The surface this nanobody covers on its target, a DUF1871 domain-containing protein from Bacillaceae, is built from helices and adjoining loops, with exposed phenylalanines and an isoleucine bordered by acidic side chains. All structures and binding outcomes here are computed, not measured.

The target sequence is: MNSQEINLECVRLLNEWDPFSIGEGNYDTEIADILQAIHDVDLEDDLAASIQAIFEFSFEEKLPLEDCTAISHKLLSLKRNSSCSF

The starting nanobody is: QVQLVESGGGLVQPGGSLRLSCAASGFTISNANMYWVRQAPGKGPEWLSHMFRSGSYTKYTDSVKGRFTISRDNAKNTLYLQMNSLKPDDTAVYYCVARLSPFDEELYWGQGTQVTVSS

In silico complex, binder last:
């Protein structure tokens, strides 16, 4: 998967996640920040912290860190699969 | 460069109304968390109202709830504070404040506009 394909899959996954149950398409700003964070970090814990901060910035509510960790694992799995060169 | 410029302050009688404006440049206000803060003589800053960048969430401190309304005009890159039912206790310098990113805790402050509520 190239960088563009990874971004599209991440957008789909994050819209489906919908952590505040407000419906898909309501997280464009947060998704843009998360896409940047995915390209800047390699560690699950760092990405989870970034996602928590991004949503707190937009909504003044901290998502449970375990929920942020779970979505971070899925997102990094997409990035890792695109980097496999065997 | 980031700049915030407040206007609309002045002298008003008790019970009167004022609308403050904060013109922002160097960033897009719909991507930022925006605040109104006031500082009365001899007091610490009081955080009055907060508009989250999502636009769905606004908050007010109890002392202004129901009297003050925060709003923004994204096309003009301008934040507003509508102040109704003004009281002498509302006399202060009013500041527009911005936080631009979830990853940067820096706050950007305007120069402030004086509001004086007096008969």
């Amino acid at each position: 998967m190239n960088s563009q394909e990874i971004n599209l899959e991440c957008v789909r996954l994050l819209n489906e996640w919908d952590p505040f149950s407000i419906g898909e398409g309501n997280y464009d700003t947060e998704i843009a920040d998360i896409l940047q964070a995915i390209h800047d970090v390699d560690l699950e814990d760092d990405l989870a912290a970034s996602i928590q901060a991004i949503f707190e910035f937009s909504f003044e509510e901290k998502l449970p860190l375990e929920d942020c960790t779970a979505i971070s694992h899925k997102l990094l799995s997409l990035k890792r699969n695109s980097s496999c060169s065997f | 460069q980031v700049q915030l410029v407040e206007s609309g302050g002045g002298l008003v009688q008790p019970g009167g109304s004022l609308r403050l404006s904060c013109a922002a440049s160097g960033f897009t206000i719909s991507n930022a968390n925006m605040y109104w803060v006031r500082q009365a003589p001899g007091k610490g800053p009081e955080w009055l109202s907060h508009m989250f960048r999502s636009g769905s969430y606004t908050k007010y401190t109890d002392s202004v709830k129901g009297r003050f309304t925060i709003s923004r005009d994204n096309a003009k890159n301008t934040l507003y504070l509508q102040m109704n039912s003004l009281k002498p206790d509302d006399t202060a310098v009013y500041y527009c404040v911005a936080r631009l990113s979830p990853f940067d805790e820096e706050l950007y402050w305007g120069q402030g506009t004086q509001v004086t509520v007096s008969s």

Numbering is sequential along each chain, not by an antibody scheme. At the start, the binder's CDR1 meets target F57, CDR2 lies along target F57 to E60 and reaches across to T29 and D33, and CDR3 covers target S50, I54 and F57. Each candidate is made from the best design so far, the baseline, and compared with it.

The first candidate carries K59R and F103K. Binder K59 forms a salt bridge with target E60, and binder F103 rests on target S50 and I54. Against the baseline, the pair is predicted to make a poorer binder. The variant cannot be placed reliably, but a charged lysine is plausibly a bad substitute for a ring covering an isoleucine.

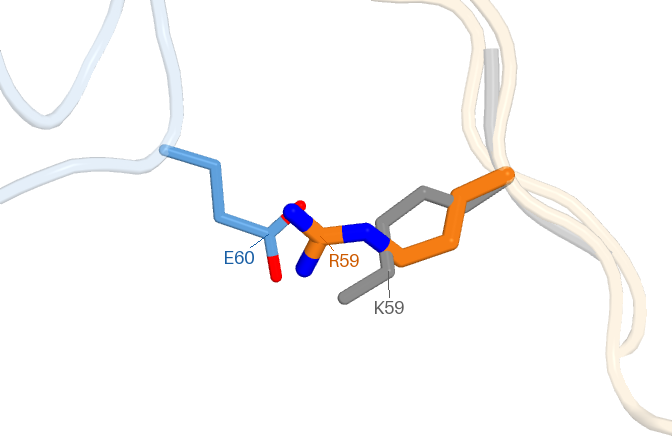
K59R laid onto the baseline pose near target E60, with the old side chain gray, the new one orange and target residues blue. These views use one predicted model apiece and draw its polar contacts as dashes; the text counts only contacts that most of the models share.

Next come S54Y, R99W, L100W and P102W. Binder S54 hydrogen-bonds to the backbone of target S58. In CDR3, R99 leans on target F57, L100 grazes it, and P102 sits against target I54 and F57. When these mutations are introduced, the modelled complex is weaker. No clear pose emerges; four large aromatics may be more than this close fit can hold.

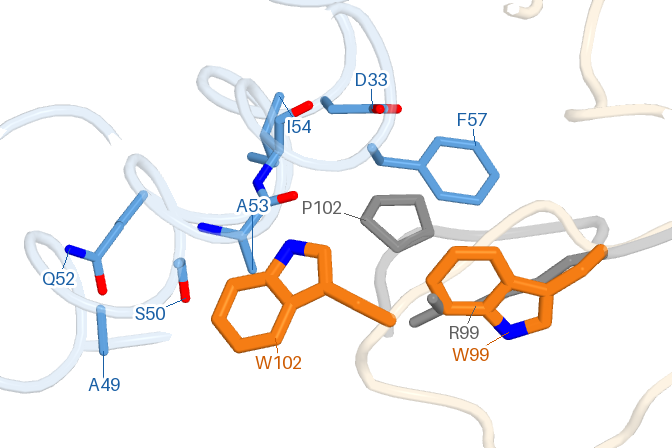
P102W and R99W laid onto the baseline pose, around target A53, I54 and F57.

K59L, L100Y and S101I replace the binder lysine paired with target E60 and two residues that only brush target F57. Incorporating them is expected to reduce affinity. The new contacts are uncertain, though leucine cannot keep the salt bridge, and that may be part of the cost.

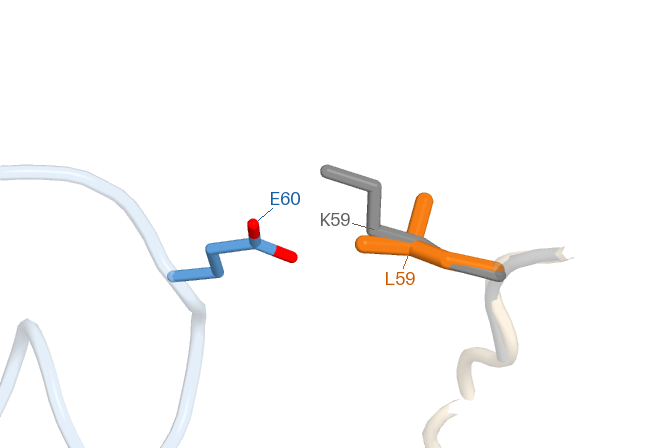
K59L superimposed on the baseline pose beside target E60.

Another candidate combines Y57R, S101L and P102K. Binder Y57 lies against target F59, while binder S101 skims target F57 and the proline covers target I54 and F57. Carrying these mutations, the binder is predicted to attach less firmly. Its placement is unreliable, but one suspect is the lysine, which brings a charge to a nonpolar patch.

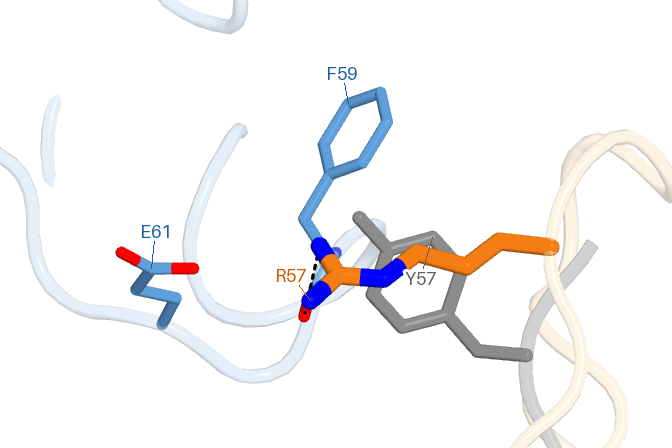
Y57R with target F59 and E61.

Y57R appears again with F52G, E106R and L107N. Besides the tyrosine on target F59, this changes binder F52, which spans target S58, F59 and E60, and two CDR3 residues with no lasting contact. The computed affinity comes out about even, and the baseline stays. There is no dependable pose to explain this. Perhaps the two rings contribute little, or added positive charge offsets their loss.

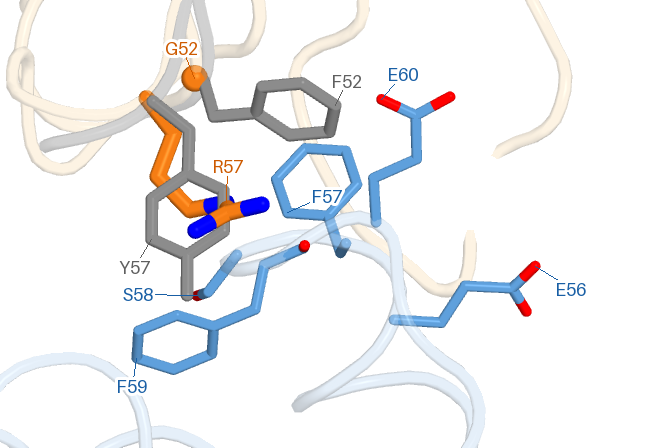
Y57R and F52G laid onto the baseline pose along target E56 to E60.

F52V, Y57D, P102D and F103K alter both CDR2 rings around target F59 and the CDR3 pair over target I54. The prediction is a poorer binder than the baseline. The geometry is unresolved, but two new aspartates facing an acidic surface, along with lost nonpolar cover, offer a reasonable explanation.

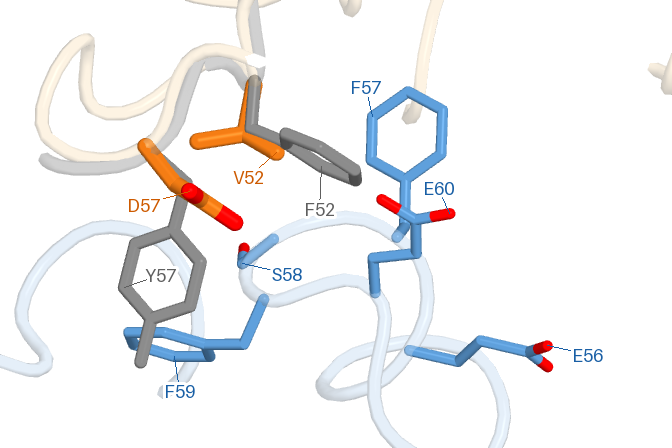
F52V and Y57D placed on the baseline pose near target S58, F59 and E60.

S54K, S101G and P102G remove the binder hydroxyl bonded to the backbone of target S58, a glancing contact with target F57, and the proline on target I54 and F57. With these introduced, the predicted complex is weaker. It has no settled arrangement. Consecutive glycines probably loosen CDR3, which would make the loop more costly to order on binding.

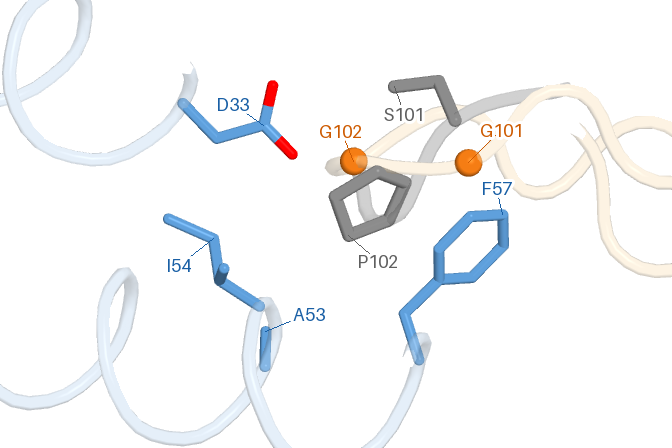
P102G and S101G laid onto the baseline pose near target A53, I54 and F57.

R53K comes paired with P102S, at the same proline. Binder R53 lies against target T29 and F57, forms a salt bridge with target D33 and hydrogen-bonds to target S58. Incorporating the pair is predicted to lower affinity. The new contacts cannot be read, but lysine's single amine is unlikely to serve as many partners as a guanidinium group, and serine gives up the proline's nonpolar ring.

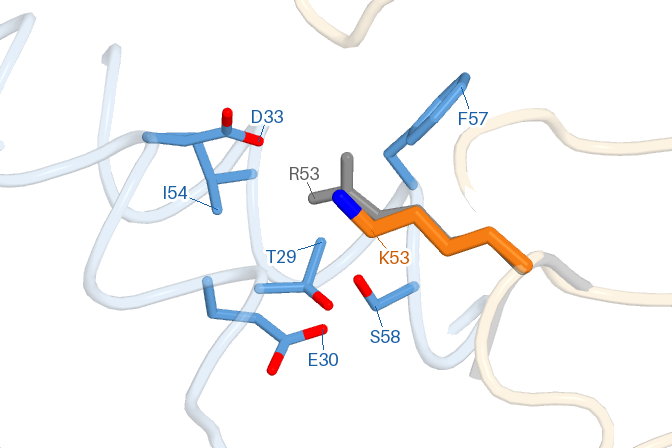
R53K superimposed on the baseline pose among target T29, E30, D33, F57 and S58.

F52R, S56K and Y57R all fall in CDR2. Binder F52 covers target S58 to E60, binder S56 has no steady partner, and binder Y57 touches target F59. Carrying these, the binder is expected to attach more firmly, and this candidate becomes the baseline.

Binder R52 now lies against target S58 and E60 and forms a salt bridge with the latter, while binder K56 reaches target I22. Binder R57 rests on target F59, hydrogen-bonds to its backbone and pairs with target E61. Unchanged residues gain too: binder H50 hydrogen-bonds to target E60, and binder R53 and S54 close against target S58. The likely reason is that long basic side chains supply packing while also complementing the glutamates. Y57R brought no gain in its earlier combinations, so the credit belongs to the set.

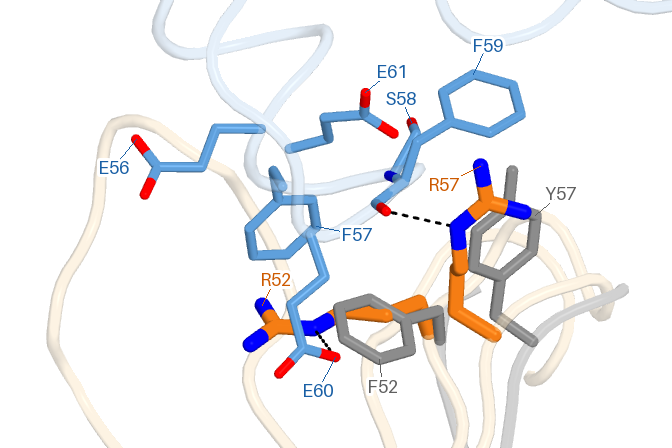
F52R and Y57R with target S58, F59, E60 and E61.

On this baseline, N33Y and H50N change two hydrogen-bonding residues. Binder N33 sits against target F57 and bonds to its backbone, and binder H50 bonds to target E60. The predicted affinity comes out far behind. No trustworthy pose results; tyrosine may be too large for the asparagine's place, and asparagine too short to do the histidine's job.

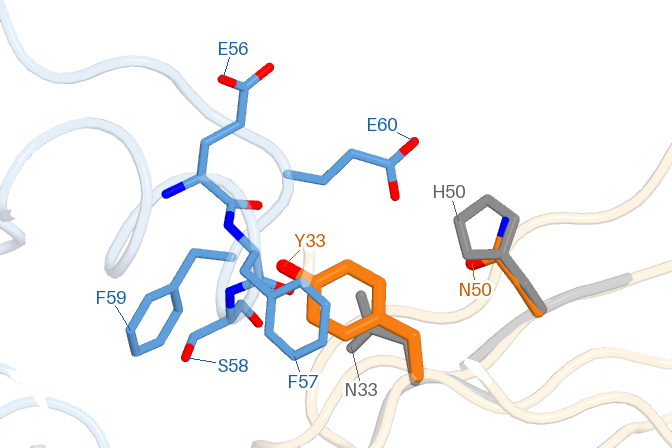
N33Y and H50N laid onto the baseline pose along target E56 to E60.

N31D, R57K and S101G follow. Binder N31 grazes target T29 and F57, binder S101 brushes that same ring, and binder R57 engages target F59 and E61. Against the baseline, they are predicted to leave a much poorer binder. With the pose uncertain, one can only infer that lysine keeps the charge but struggles to reach both backbone and carboxylate. The added acid and the flexible glycine could also contribute.

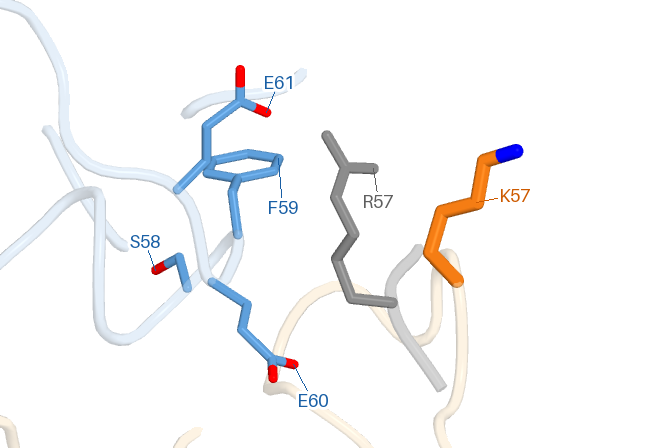
R57K placed on the baseline pose beside target F59, E60 and E61.

N31I, R57L and P102A revisit that lightly touching asparagine and the arginine paired with target E61, along with the proline over target I54 and F57. When they are introduced, the computed complex is far weaker. Its contacts are not well defined, but leucine's side chain can make neither the hydrogen bond nor the salt bridge, which probably accounts for some of the drop.

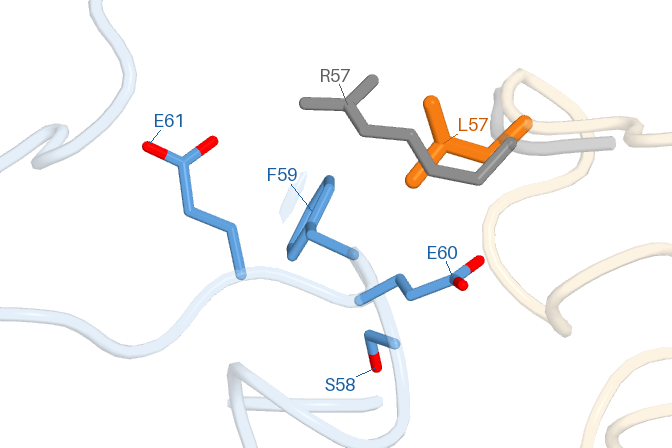
R57L with target S58 to E61.

The next candidate has N33H, H50R, R53T and F103N. In the baseline, binder N33 bonds to target F57, binder H50 bonds to target E60, and binder F103 covers target S50 and I54. Binder R53 by now pairs with target E30 as well as D33. Incorporating the four is expected to reduce affinity sharply. No firm placement is found, and with so many contacts disturbed no one cause stands out, though threonine cannot replace those salt bridges.

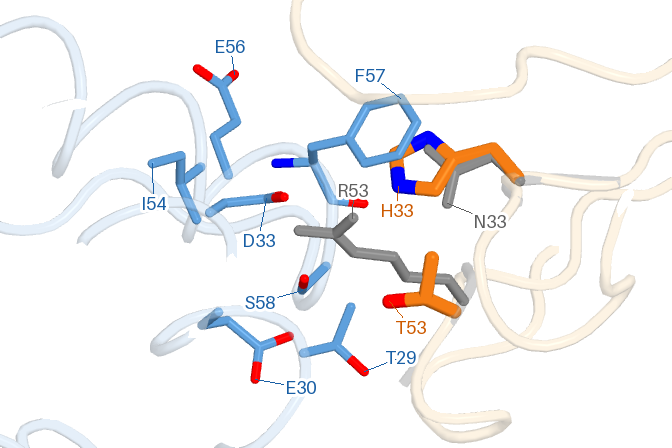
R53T and N33H laid onto the baseline pose near target E30, D33, F57 and S58.

S30R and R99F change a CDR1 serine with no stable contact and the CDR3 arginine lying on target F57. Carrying both, the binder is predicted to hold more firmly, and they join the baseline. Binder F99 keeps the contact with target F57, binder R30 only just reaches target T29, and binder R52 gains a hydrogen bond to the backbone of target F57. A nonpolar neighbour plausibly suits that ring better than a charged one, although the new arginine may help through longer-range attraction.

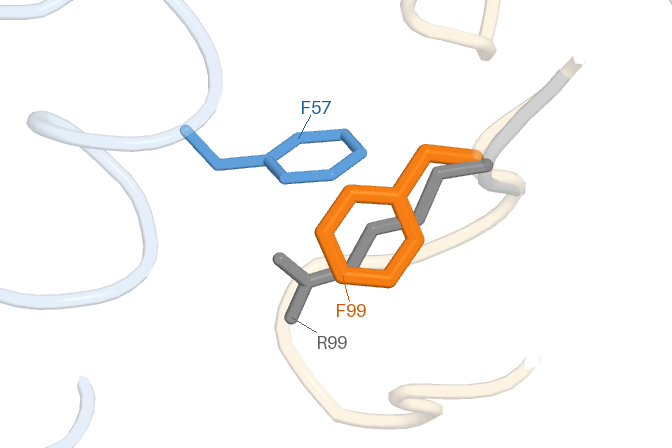
R99F beside target F57.

N33G, H50R, P102T and F103N replace the binder's hydrogen-bonding residues at target F57 and E60 and the CDR3 pair covering target S50, I54 and F57. Set against the baseline, the modelled affinity falls far behind. The variant finds no convincing pose, perhaps because polar anchoring and nonpolar cover are stripped away together.

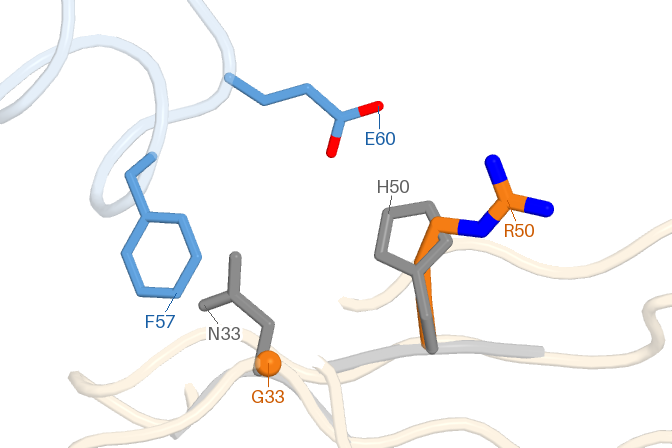
H50R and N33G superimposed on the baseline pose with target F57 and E60.

T58I, F99L, E105D and E106Y come together. Of the binder residues replaced, only F99 has a steady partner, target F57. Against the baseline, the set is predicted to give a better binder, and it is kept. Binder L99 still rests on target F57, so this contact does not seem to need an aromatic ring. The other three make no lasting contact, and the contacts do not explain the gain.

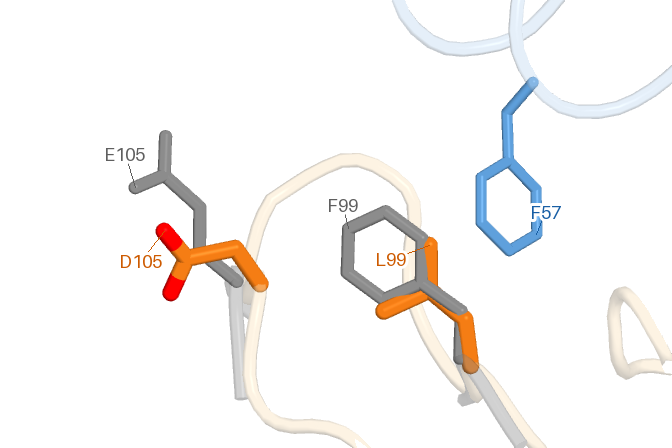
F99L and E105D with target F57.

This candidate is the best overall, with a confidently modelled interface and predicted binding far better than that of the start. It carries S30R, F52R, S56K, Y57R, T58I, R99L, E105D and E106Y.

Its sequence is: QVQLVESGGGLVQPGGSLRLSCAASGFTIRNANMYWVRQAPGKGPEWLSHMRRSGKRIKYTDSVKGRFTISRDNAKNTLYLQMNSLKPDDTAVYYCVALLSPFDDYLYWGQGTQVTVSS

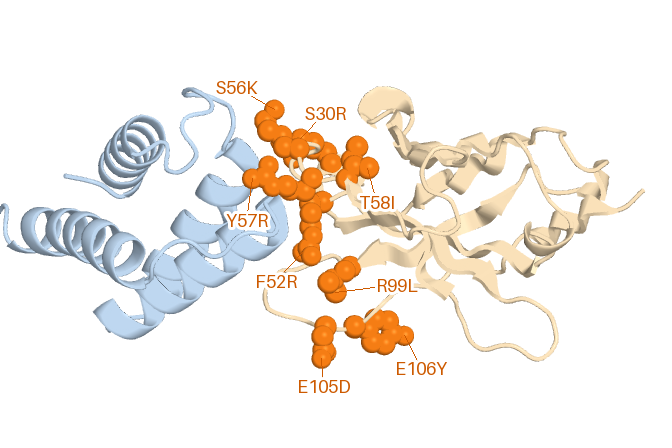
The whole final complex, with the target pale blue, the binder pale orange and side chains that differ from the start as orange spheres.

The predictions favor a strongly basic CDR2 matched to the target's acids: binder R53 for target E30 and D33, binder R52 and K59 for target E60, and binder R57 for target E61, with binder K56 lying across target I22 and F59. Arginine seems especially suited to binder positions 52, 53 and 57, where one side chain packs, hydrogen-bonds and pairs its charge. Smaller polar residues complete the network, with binder N33 and S54 bonding to the backbone of target F57 and S58, and binder H50 to target E60.

Over target S50, I54 and F57, the predictions favor nonpolar CDR3 residues: leucine or phenylalanine at 99, proline at 102 and phenylalanine at 103. They argue against crowding this loop with large aromatics, making its tip polar or flexible, exchanging binder R53 or R57 even for lysine, and disturbing binder N33 and H50. Every candidate that replaces binder P102 or F103 is predicted to lose ground. Since all the mutations come in groups, these preferences are inferences from combinations, and no single position's share is established.